# Tuning a minibinder against pseudouridine synthase A

The target is bacterial ribosomal large subunit pseudouridine synthase A, an enzyme that converts uridine in RNA to pseudouridine. The site spans the end of a helix, the loop after it, and neighboring strands and loops rich in arginine.

Target sequence: MNIPEGLNVVYEDDVLVVVDKPSGLLSVPGKGEANQDCVAARVRARHPGCIDQPSVHRLDQDTSGLLALALTAEAHRDLSGQFMDRLVGKRYIALIDGVVEEEGGTIELRFRLDPDNRPYQVYDPVNGKRGVTRWRRLAVENGRTRVEFMPHTGRTHQLRLHSAHEMGLGFPIVGDRLYGTGTGPGQLKLHASLLRLRHPVTRAPLEFVSPAPF

Starting minibinder, 91 residues: SDGFLEPGEEVSDERIERDAATLEKVIEVLKRLKERRRQGESTDEDDYDEMSPEDRKLMDKLTIAAQIYFETSNPRYKKVFEKFLAKYAKL

A model of the two together, with the target as the first chain:
Amino acid sequence: MNIPEGLNVVYEDDVLVVVDKPSGLLSVPGKGEANQDCVAARVRARHPGCIDQPSVHRLDQDTSGLLALALTAEAHRDLSGQFMDRLVGKRYIALIDGVVEEEGGTIELRFRLDPDNRPYQVYDPVNGKRGVTRWRRLAVENGRTRVEFMPHTGRTHQLRLHSAHEMGLGFPIVGDRLYGTGTGPGQLKLHASLLRLRHPVTRAPLEFVSPAPF
Amino acid sequence: SDGFLEPGEEVSDERIERDAATLEKVIEVLKRLKERRRQGESTDEDDYDEMSPEDRKLMDKLTIAAQIYFETSNPRYKKVFEKFLAKYAKL
Repeated sequence: MNIPEGLNVVYEDDVLVVVDKPSGLLSVPGKGEANQDCVAARVRARHPGCIDQPSVHRLDQDTSGLLALALTAEAHRDLSGQFMDRLVGKRYIALIDGVVEEEGGTIELRFRLDPDNRPYQVYDPVNGKRGVTRWRRLAVENGRTRVEFMPHTGRTHQLRLHSAHEMGLGFPIVGDRLYGTGTGPGQLKLHASLLRLRHPVTRAPLEFVSPAPF
Repeated sequence: SDGFLEPGEEVSDERIERDAATLEKVIEVLKRLKERRRQGESTDEDDYDEMSPEDRKLMDKLTIAAQIYFETSNPRYKKVFEKFLAKYAKL
């Protein structure tokens, strides 16, 4: 059972690891033997004495950027609570495949898994789960729009769907394989650029920054 | 405004007072949520969908206040949010 090495470690101590995840790497194990390489597995390999399930939140496989993991049960409980109760700060940078005329706003839309067309999520204002994303436009460049997202909720594919849907931004994120024109891993221009949390032991406010690589 | 701070924007005294009152209400929302979780009646995702519209707006305001806490150097705002965190820790 060889898990590839290689983590871009941004912060590390006895209880907390923060990494800069590359696009295309899973956050947690997927189904089947081919999908066992992930950030969580690489963290366990790096820290053999850590808990079995160090994940406290997830990024989509193709989303790049900051991902926090807990090495102890107490840190896991505390950090999971911080994400659950909206005490964590999250910002993303994305490149939208179109010209967005608005300068910013708030998107509130409901999506759910489409069980007949996995892994797609579909708009469902009746049975979908509420997702809320605040956003602002940073620049318009070469027919594309750079945006900053500040999500309030963490629903599956939320930023990708809030971008692509006609009641959202109306254009997919560049390189999106499901809701846009992406054709392979590593193409998605969505990056978790800022993560703010409190240290699970010392309680110190911490801020991690990763500039978008696009 | 009631939104996120713009880069370089200072938090006003009016905003500090408003967010302090909001955070007291948020404590009551969080008490109810934690009691429901203890009784096994909901999951985290279901909690937010089952809230009243008023409670959902309070939780959205918590999200914003938490970010202002990280961004501001205003010591009075810091004290307000730290008071909330102390109460939250006891839930």

All structures and binding effects described here are computed, and none has been measured. Substitutions are always in the binder, and each design is compared with the working design, meaning the best one so far.

## Helix 2 and its neighbors

The first design is Met59Trp+Thr63Trp+Tyr88Met. On binder helix 2, Met59 rests on target Arg86, and Thr63 on target Arg86 and His152. Tyr88, on helix 3, lies against target Asp85 and Leu87 and hydrogen-bonds to the aspartate. Predicted affinity decreases. The tryptophans reach further, Trp59 to target Asp85 and Trp63 to target Met150 and Pro151, but Met88 lacks the hydrogen bond, and binder Asp49 loses its salt bridge to target Lys129. The added bulk may not repay these polar losses, though no single substitution can be blamed.

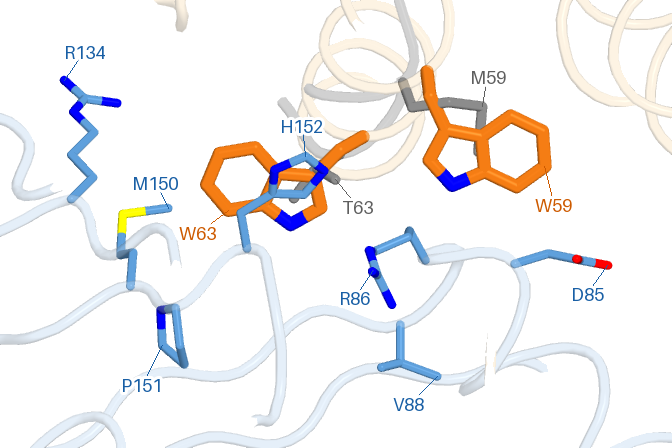
Thr63Trp and Met59Trp near target Asp85, Arg86, Met150 and His152, with old side chains in gray, new ones in orange and target residues in blue. Dashes in these pictures mark polar contacts in a single prediction; a bond that most other predictions lack is treated as absent in the text.

Gln67Asp changes a helix 2 residue that sits against target Gly89. Predicted affinity stays about the same, and the starting design is retained. Asp67 forms salt bridges with target Arg91 and Arg196, while some packing on target Leu87, Met150 and His152 disappears elsewhere. The gains and losses may cancel.

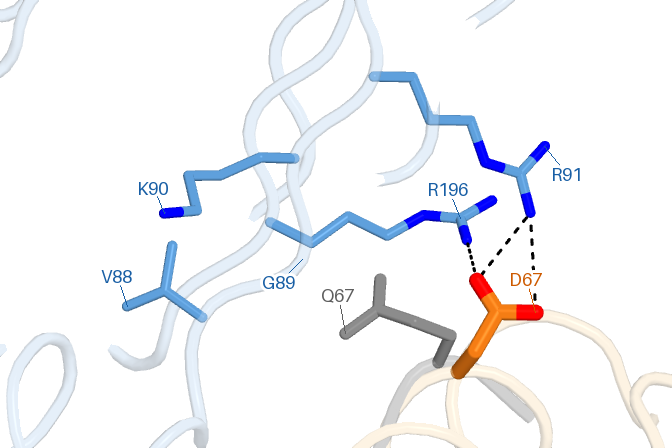
Gln67Asp beside target Gly89, Arg91 and Arg196.

Arg56Gln replaces a helix 2 arginine that leans on target Arg130 and lies close to target Arg110. The calculation favors it, and it becomes the working design. Gln56 still touches Arg130, and binder Phe4 gains contact with target His152, although binder Glu45 loses its salt bridge to target Arg155. A plausible reason is that glutamine keeps the packing while relieving repulsion between positive charges, at least in this sequence background.

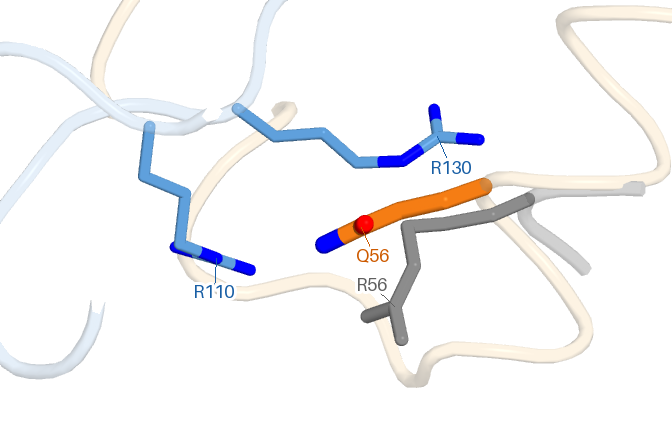
Arg56Gln facing target Arg110 and Arg130.

Asp44Ile+Gln56Ala+Leu85Ala alters scattered binder positions: loop residue Asp44 touches target Met84, Gln56 touches target Arg130, and Leu85 on helix 3 touches target Arg198. Predicted affinity is lower. Ile44 keeps the methionine contact, but both alanines only graze their partners. Lost packing is a reasonable explanation, apparently outweighing a new salt bridge from binder Glu82 to target Arg198, but the substitutions are not tested separately.

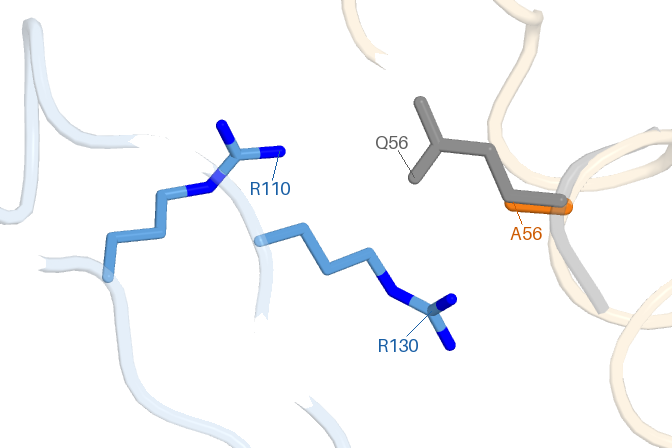
Gln56Ala with target Arg110 and Arg130.

Ala66Ser adds a hydroxyl to a small helix 2 side chain resting on target Leu87. Predicted affinity hardly moves, and alanine stays. Ser66 only brushes target Arg86 and Leu87, which suggests that the original methyl contact contributes little.

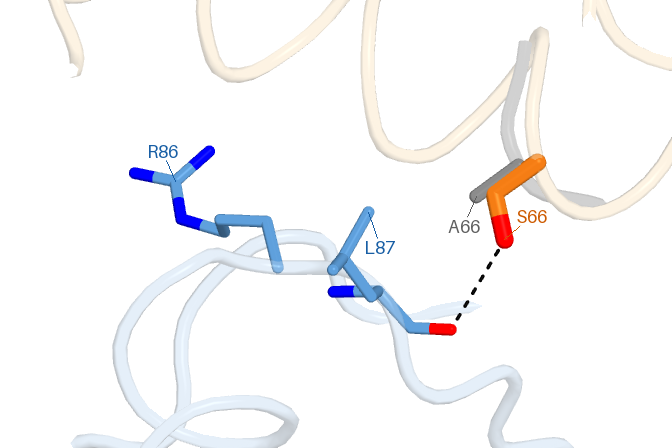
Ala66Ser next to target Arg86 and Leu87.

Further along helix 2, Phe70Gln replaces a ring that lies across target Arg196, Leu197 and Pro205. Predicted affinity decreases sharply. Gln70 holds only the Arg196 contact, and binder Phe84 comes away from target Leu87. A flat, nonpolar ring can cover a proline and the hydrocarbon stem of an arginine together, which a flexible amide probably cannot.

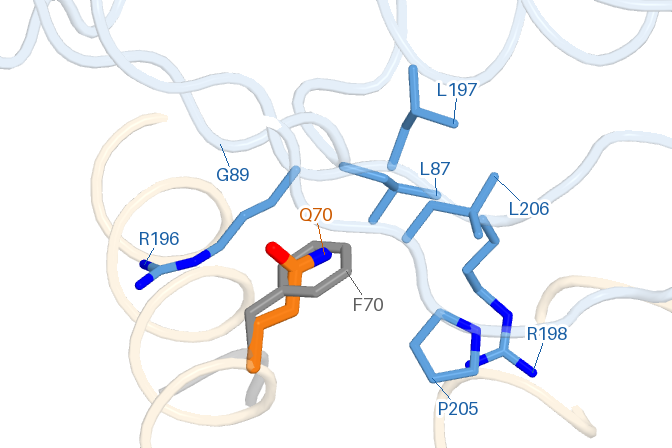
Phe70Gln among target Leu87, Arg196, Leu197 and Pro205.

Thr63Asp puts an acid in the middle of helix 2, where threonine meets target Arg86 and His152. The calculation has no clear preference, so the substitution is not kept. Asp63 preserves both contacts and adds a hydrogen bond to the histidine. The cost of stripping water from a carboxylate may offset that bond.

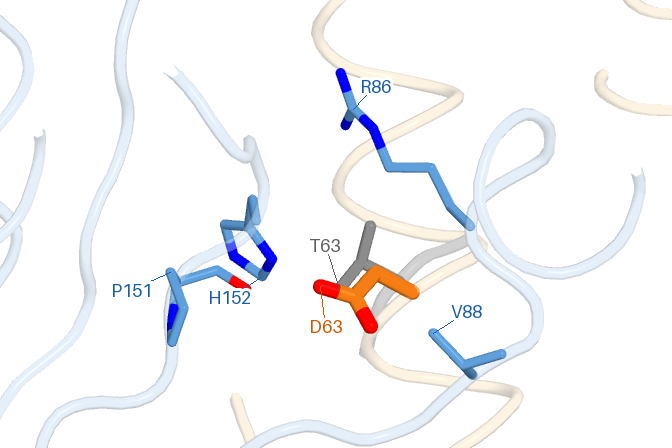
Thr63Asp beside target Arg86 and His152.

## The binder's loops and nearby helix positions

Gly3Ala+Phe4Leu+Lys57Glu mainly concerns the N-terminal loop. Binder Phe4 covers target Arg134, Met150 and His152, whereas Gly3 just reaches target Arg134 and Lys57 just reaches target Arg130. Predicted affinity is essentially unchanged, and the working design stands. Leu4 keeps only Met150, Ala3 remains marginal, and Glu57 finds no lasting partner. New contacts from helix 2 to target Val88 and Arg134 may compensate, or the ring may simply matter little.

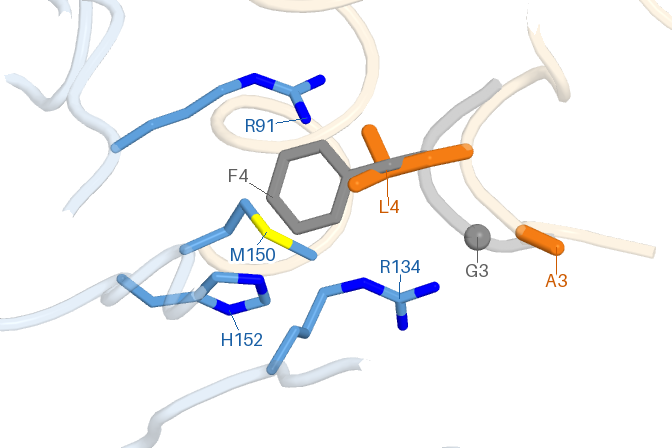
Phe4Leu and Gly3Ala near target Arg134, Met150 and His152.

In Asp49Gln+Asp60Ala+Tyr88Ala, the original loop residue Asp49 pairs with target Lys129 and Arg155. Asp60 pairs with target Arg86 and Arg130 and has a backbone hydrogen bond to target His152, while Tyr88 engages target Asp85 and Leu87. This design is strongly disfavored by the calculation. The binder cannot be placed reliably, so its new contacts are unknown. Removing salt bridges and an aromatic contact together probably undermines the interface, but their individual shares are unresolved.

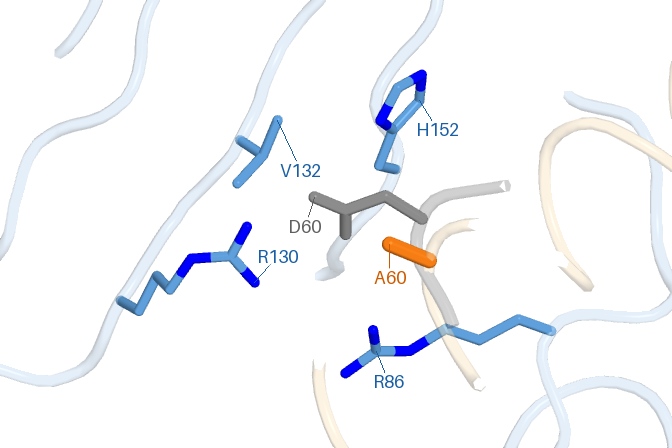
Asp60Ala with target Arg86, Arg130 and His152.

## The strands around target Arg196

Gln67Met places a nonpolar side chain where glutamine meets target Gly89. Predicted affinity comes out lower. Met67 actually touches more of the target, adding Lys90 and Arg196, so the amount of contact does not explain the result. Since glutamine and aspartate perform alike here, this charged patch may prefer a polar partner.

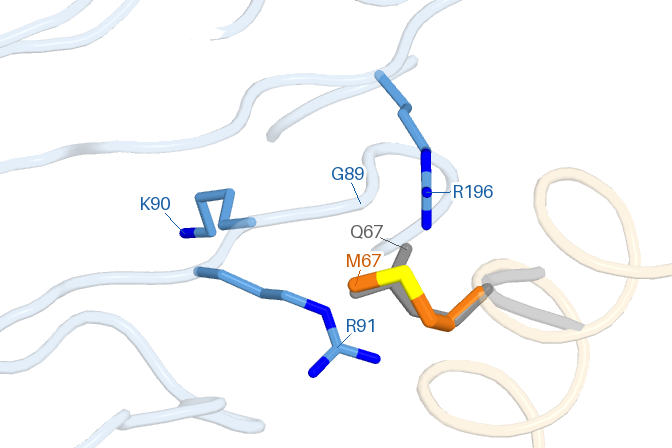
Gln67Met against target Gly89, Lys90 and Arg196.

Phe70Ser puts a small polar residue in place of the ring spanning target Arg196, Leu197 and Pro205. Predicted affinity is much lower. Ser70 retains only Arg196, and more distant contacts with target Arg86, Leu87 and Lys129 are lost too. With glutamine and serine both costly despite their different lengths, the missing nonpolar surface is the likely cause.

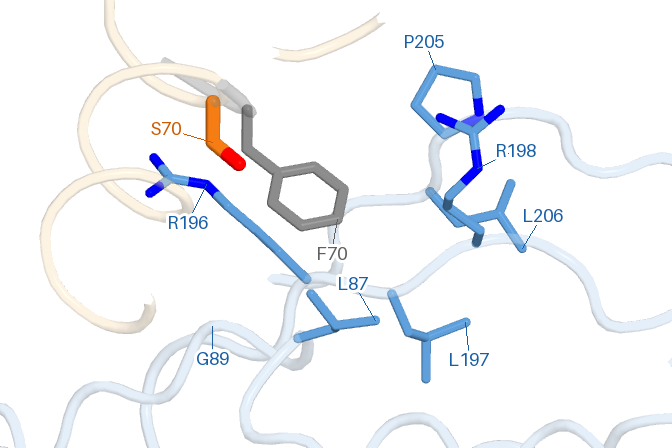
Phe70Ser among target Arg196, Leu197 and Pro205.

Next comes Asp44Gly+Gln67Asp+Ala89Asp. Binder Asp44 touches target Met84, Gln67 touches target Gly89, and Ala89 on helix 3 has no persistent target contact. Predicted affinity increases, and this becomes the working design, with Gln56 retained. Asp67 bridges to target Arg91 and Arg196, Asp89 bridges to target Arg198 and Arg203, and Gly44 nearly lets go of Met84. Better charge matching is the likely reason. Because Gln67Asp alone is neutral, the gain seems to need at least one of its companions; Asp89 is an appealing candidate, but no design isolates it.

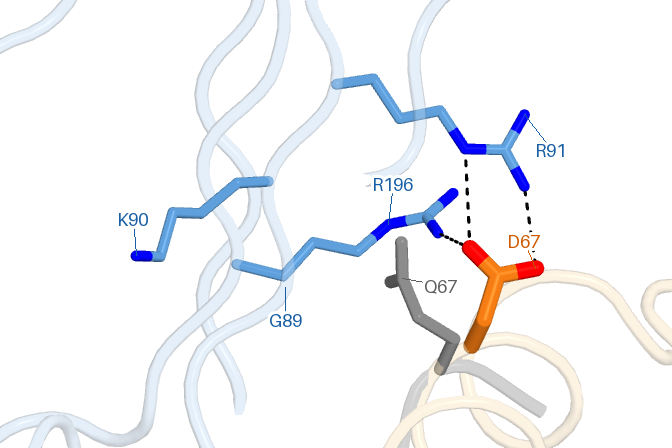
Gln67Asp with target Gly89, Lys90, Arg91 and Arg196.

## Around target Arg130

Gln56Arg restores the starting residue at a position where glutamine now only skims target Arg130. Predicted affinity is similar, and Gln56 stays. Arg56 again presses against that like charge, and the salt bridges from binder Asp49 to target Lys129 and from binder Asp60 to target Arg130 disappear. Contacts gained with target Met84, Val132 and Arg155 may make up for this. The earlier advantage of glutamine therefore appears to depend on the rest of the sequence.

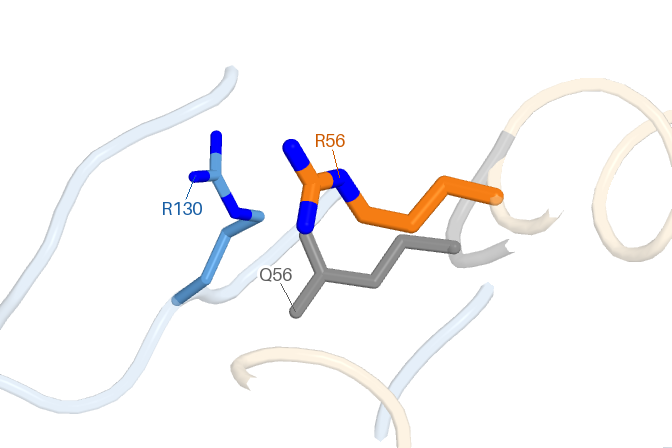
Gln56Arg facing target Arg130.

Tyr48Met replaces a loop tyrosine that lies on target Arg86 and Thr153 and hydrogen-bonds to target Arg130. There is little change in predicted affinity, and tyrosine is retained. Met48 keeps only the Arg86 contact, while binder Arg37 settles against target Met84. The ring and its hydroxyl seem dispensable when another sizable side chain takes their place.

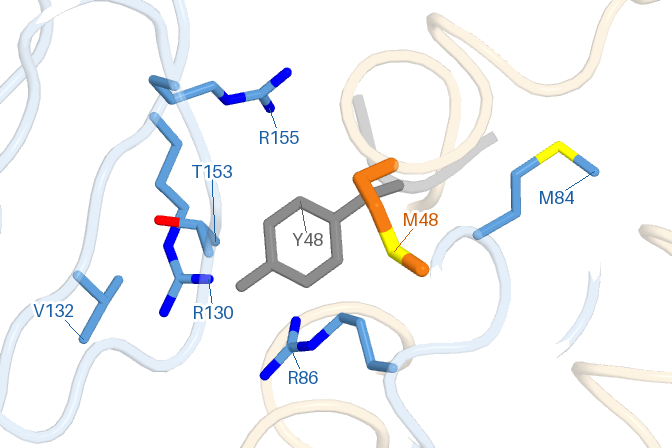
Tyr48Met near target Arg86, Arg130 and Thr153.

## The rim of the interface

Tyr69Leu changes a helix 2 residue in glancing contact with target Pro205. The calculation disfavors it. Leu69 has no stable target contact, neighboring Phe70 loses its hold on Pro205, and binder Asp60 loses its backbone hydrogen bond to target His152. The tyrosine may act indirectly, by helping to position Phe70.

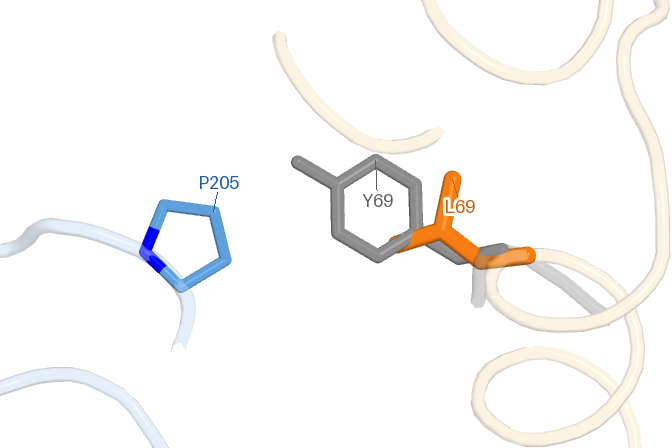
Tyr69Leu beside target Pro205.

Phe4Leu+Leu30Lys+Asp49Trp involves both loops and helix 1. Beforehand, binder Phe4 covers target Arg134, Met150 and His152, Leu30 touches target Asp85, and Asp49 pairs with target Lys129 and Arg155. Predicted affinity decreases. Lys30 gains a salt bridge and a hydrogen bond to Asp85, but Leu4 gives up His152, and Trp49 trades the ion pairs for packing on target Gly128 and Lys129. Binder Asp67 also separates from target Arg91. Phe4Leu is tolerated in an earlier combination, making the missing acid a plausible cause, although Lys30 cannot be excluded.

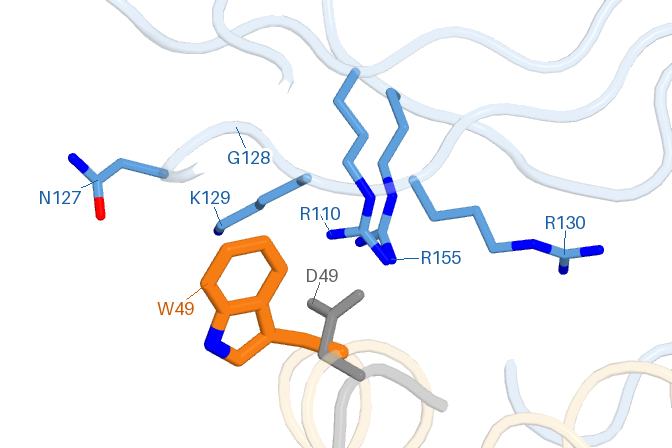
Asp49Trp with target Gly128, Lys129 and Arg155.

Tyr69Phe removes the hydroxyl from the tyrosine at the edge of target Pro205. Predicted affinity holds roughly level, and the working design is unchanged. Phe69 makes fuller contact with the proline. Set beside the leucine result, this suggests that the position benefits from an aromatic ring and has little use for the hydroxyl.

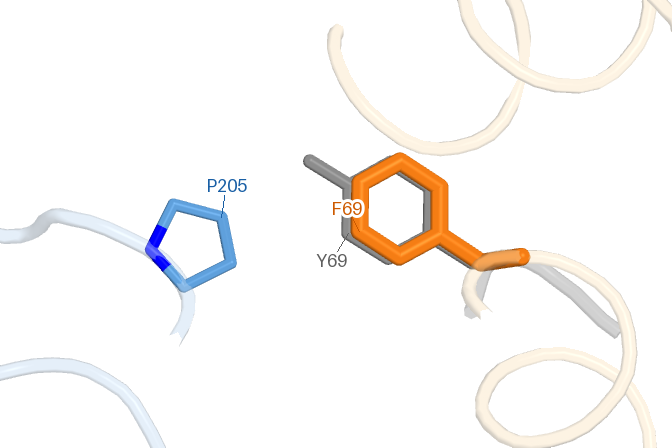
Tyr69Phe beside target Pro205.

Phe4Gln+Pro7Tyr+Leu85Tyr replaces the binder ring over target Arg134, Met150 and His152, a proline that scarcely reaches target Arg136, and the leucine against target Arg198. The calculation neither favors nor disfavors it, and it is not carried forward. Gln4 makes only faint contacts, Tyr7 has no consistent partner, and Tyr85 keeps the Arg198 contact. Binder Ile64 now meets target Arg134, perhaps filling in for the lost ring.

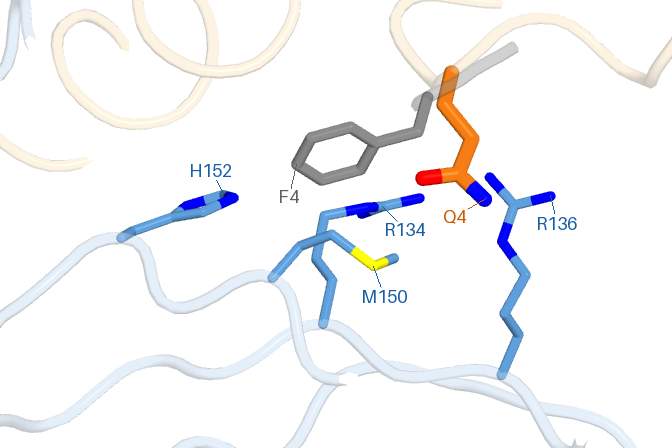
Phe4Gln near target Arg134, Arg136, Met150 and His152.

## The whole interface

The best design overall is Asp44Gly+Arg56Gln+Gln67Asp+Ala89Asp, with higher predicted affinity than the start and a confidently modelled interface.

Its sequence: SDGFLEPGEEVSDERIERDAATLEKVIEVLKRLKERRRQGESTGEDDYDEMSPEDQKLMDKLTIAADIYFETSNPRYKKVFEKFLAKYDKL

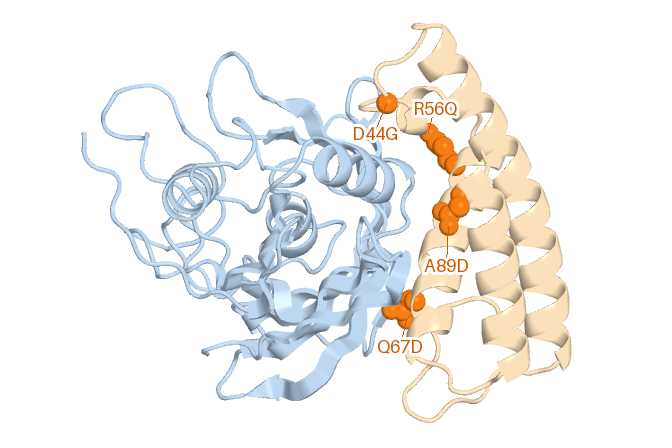
The final complex, with the target in pale blue, the binder in pale orange and side chains that differ from the start as orange spheres.

The predictions favor a binder that combines aromatic packing with acids facing the target's basic residues. The clearest requirement is binder Phe70 against target Arg196 and Pro205, apparently supported by tyrosine or phenylalanine at binder position 69.

In the favored arrangement, binder Asp49 meets target Lys129 and Arg155, Asp60 meets target Arg86 and Arg130, and Asp89 meets target Arg198 and Arg203. Binder Tyr88 adds packing on target Leu87 and a hydrogen bond to target Asp85. The evidence for each of these comes from combined substitutions, so it is less direct. Binder position 67 does well with aspartate or glutamine, and at position 56 glutamine matches or beats arginine, depending on the background. Binder positions 4, 48, 63 and 66 tolerate some variation.

The calculations argue against polar replacements for Phe70, leucine at 69, methionine at 67, and removing Asp49, Asp60 and Tyr88 together. They also caution against adding bulk just to touch more of the target, since a side chain can gain contacts while predicted affinity falls.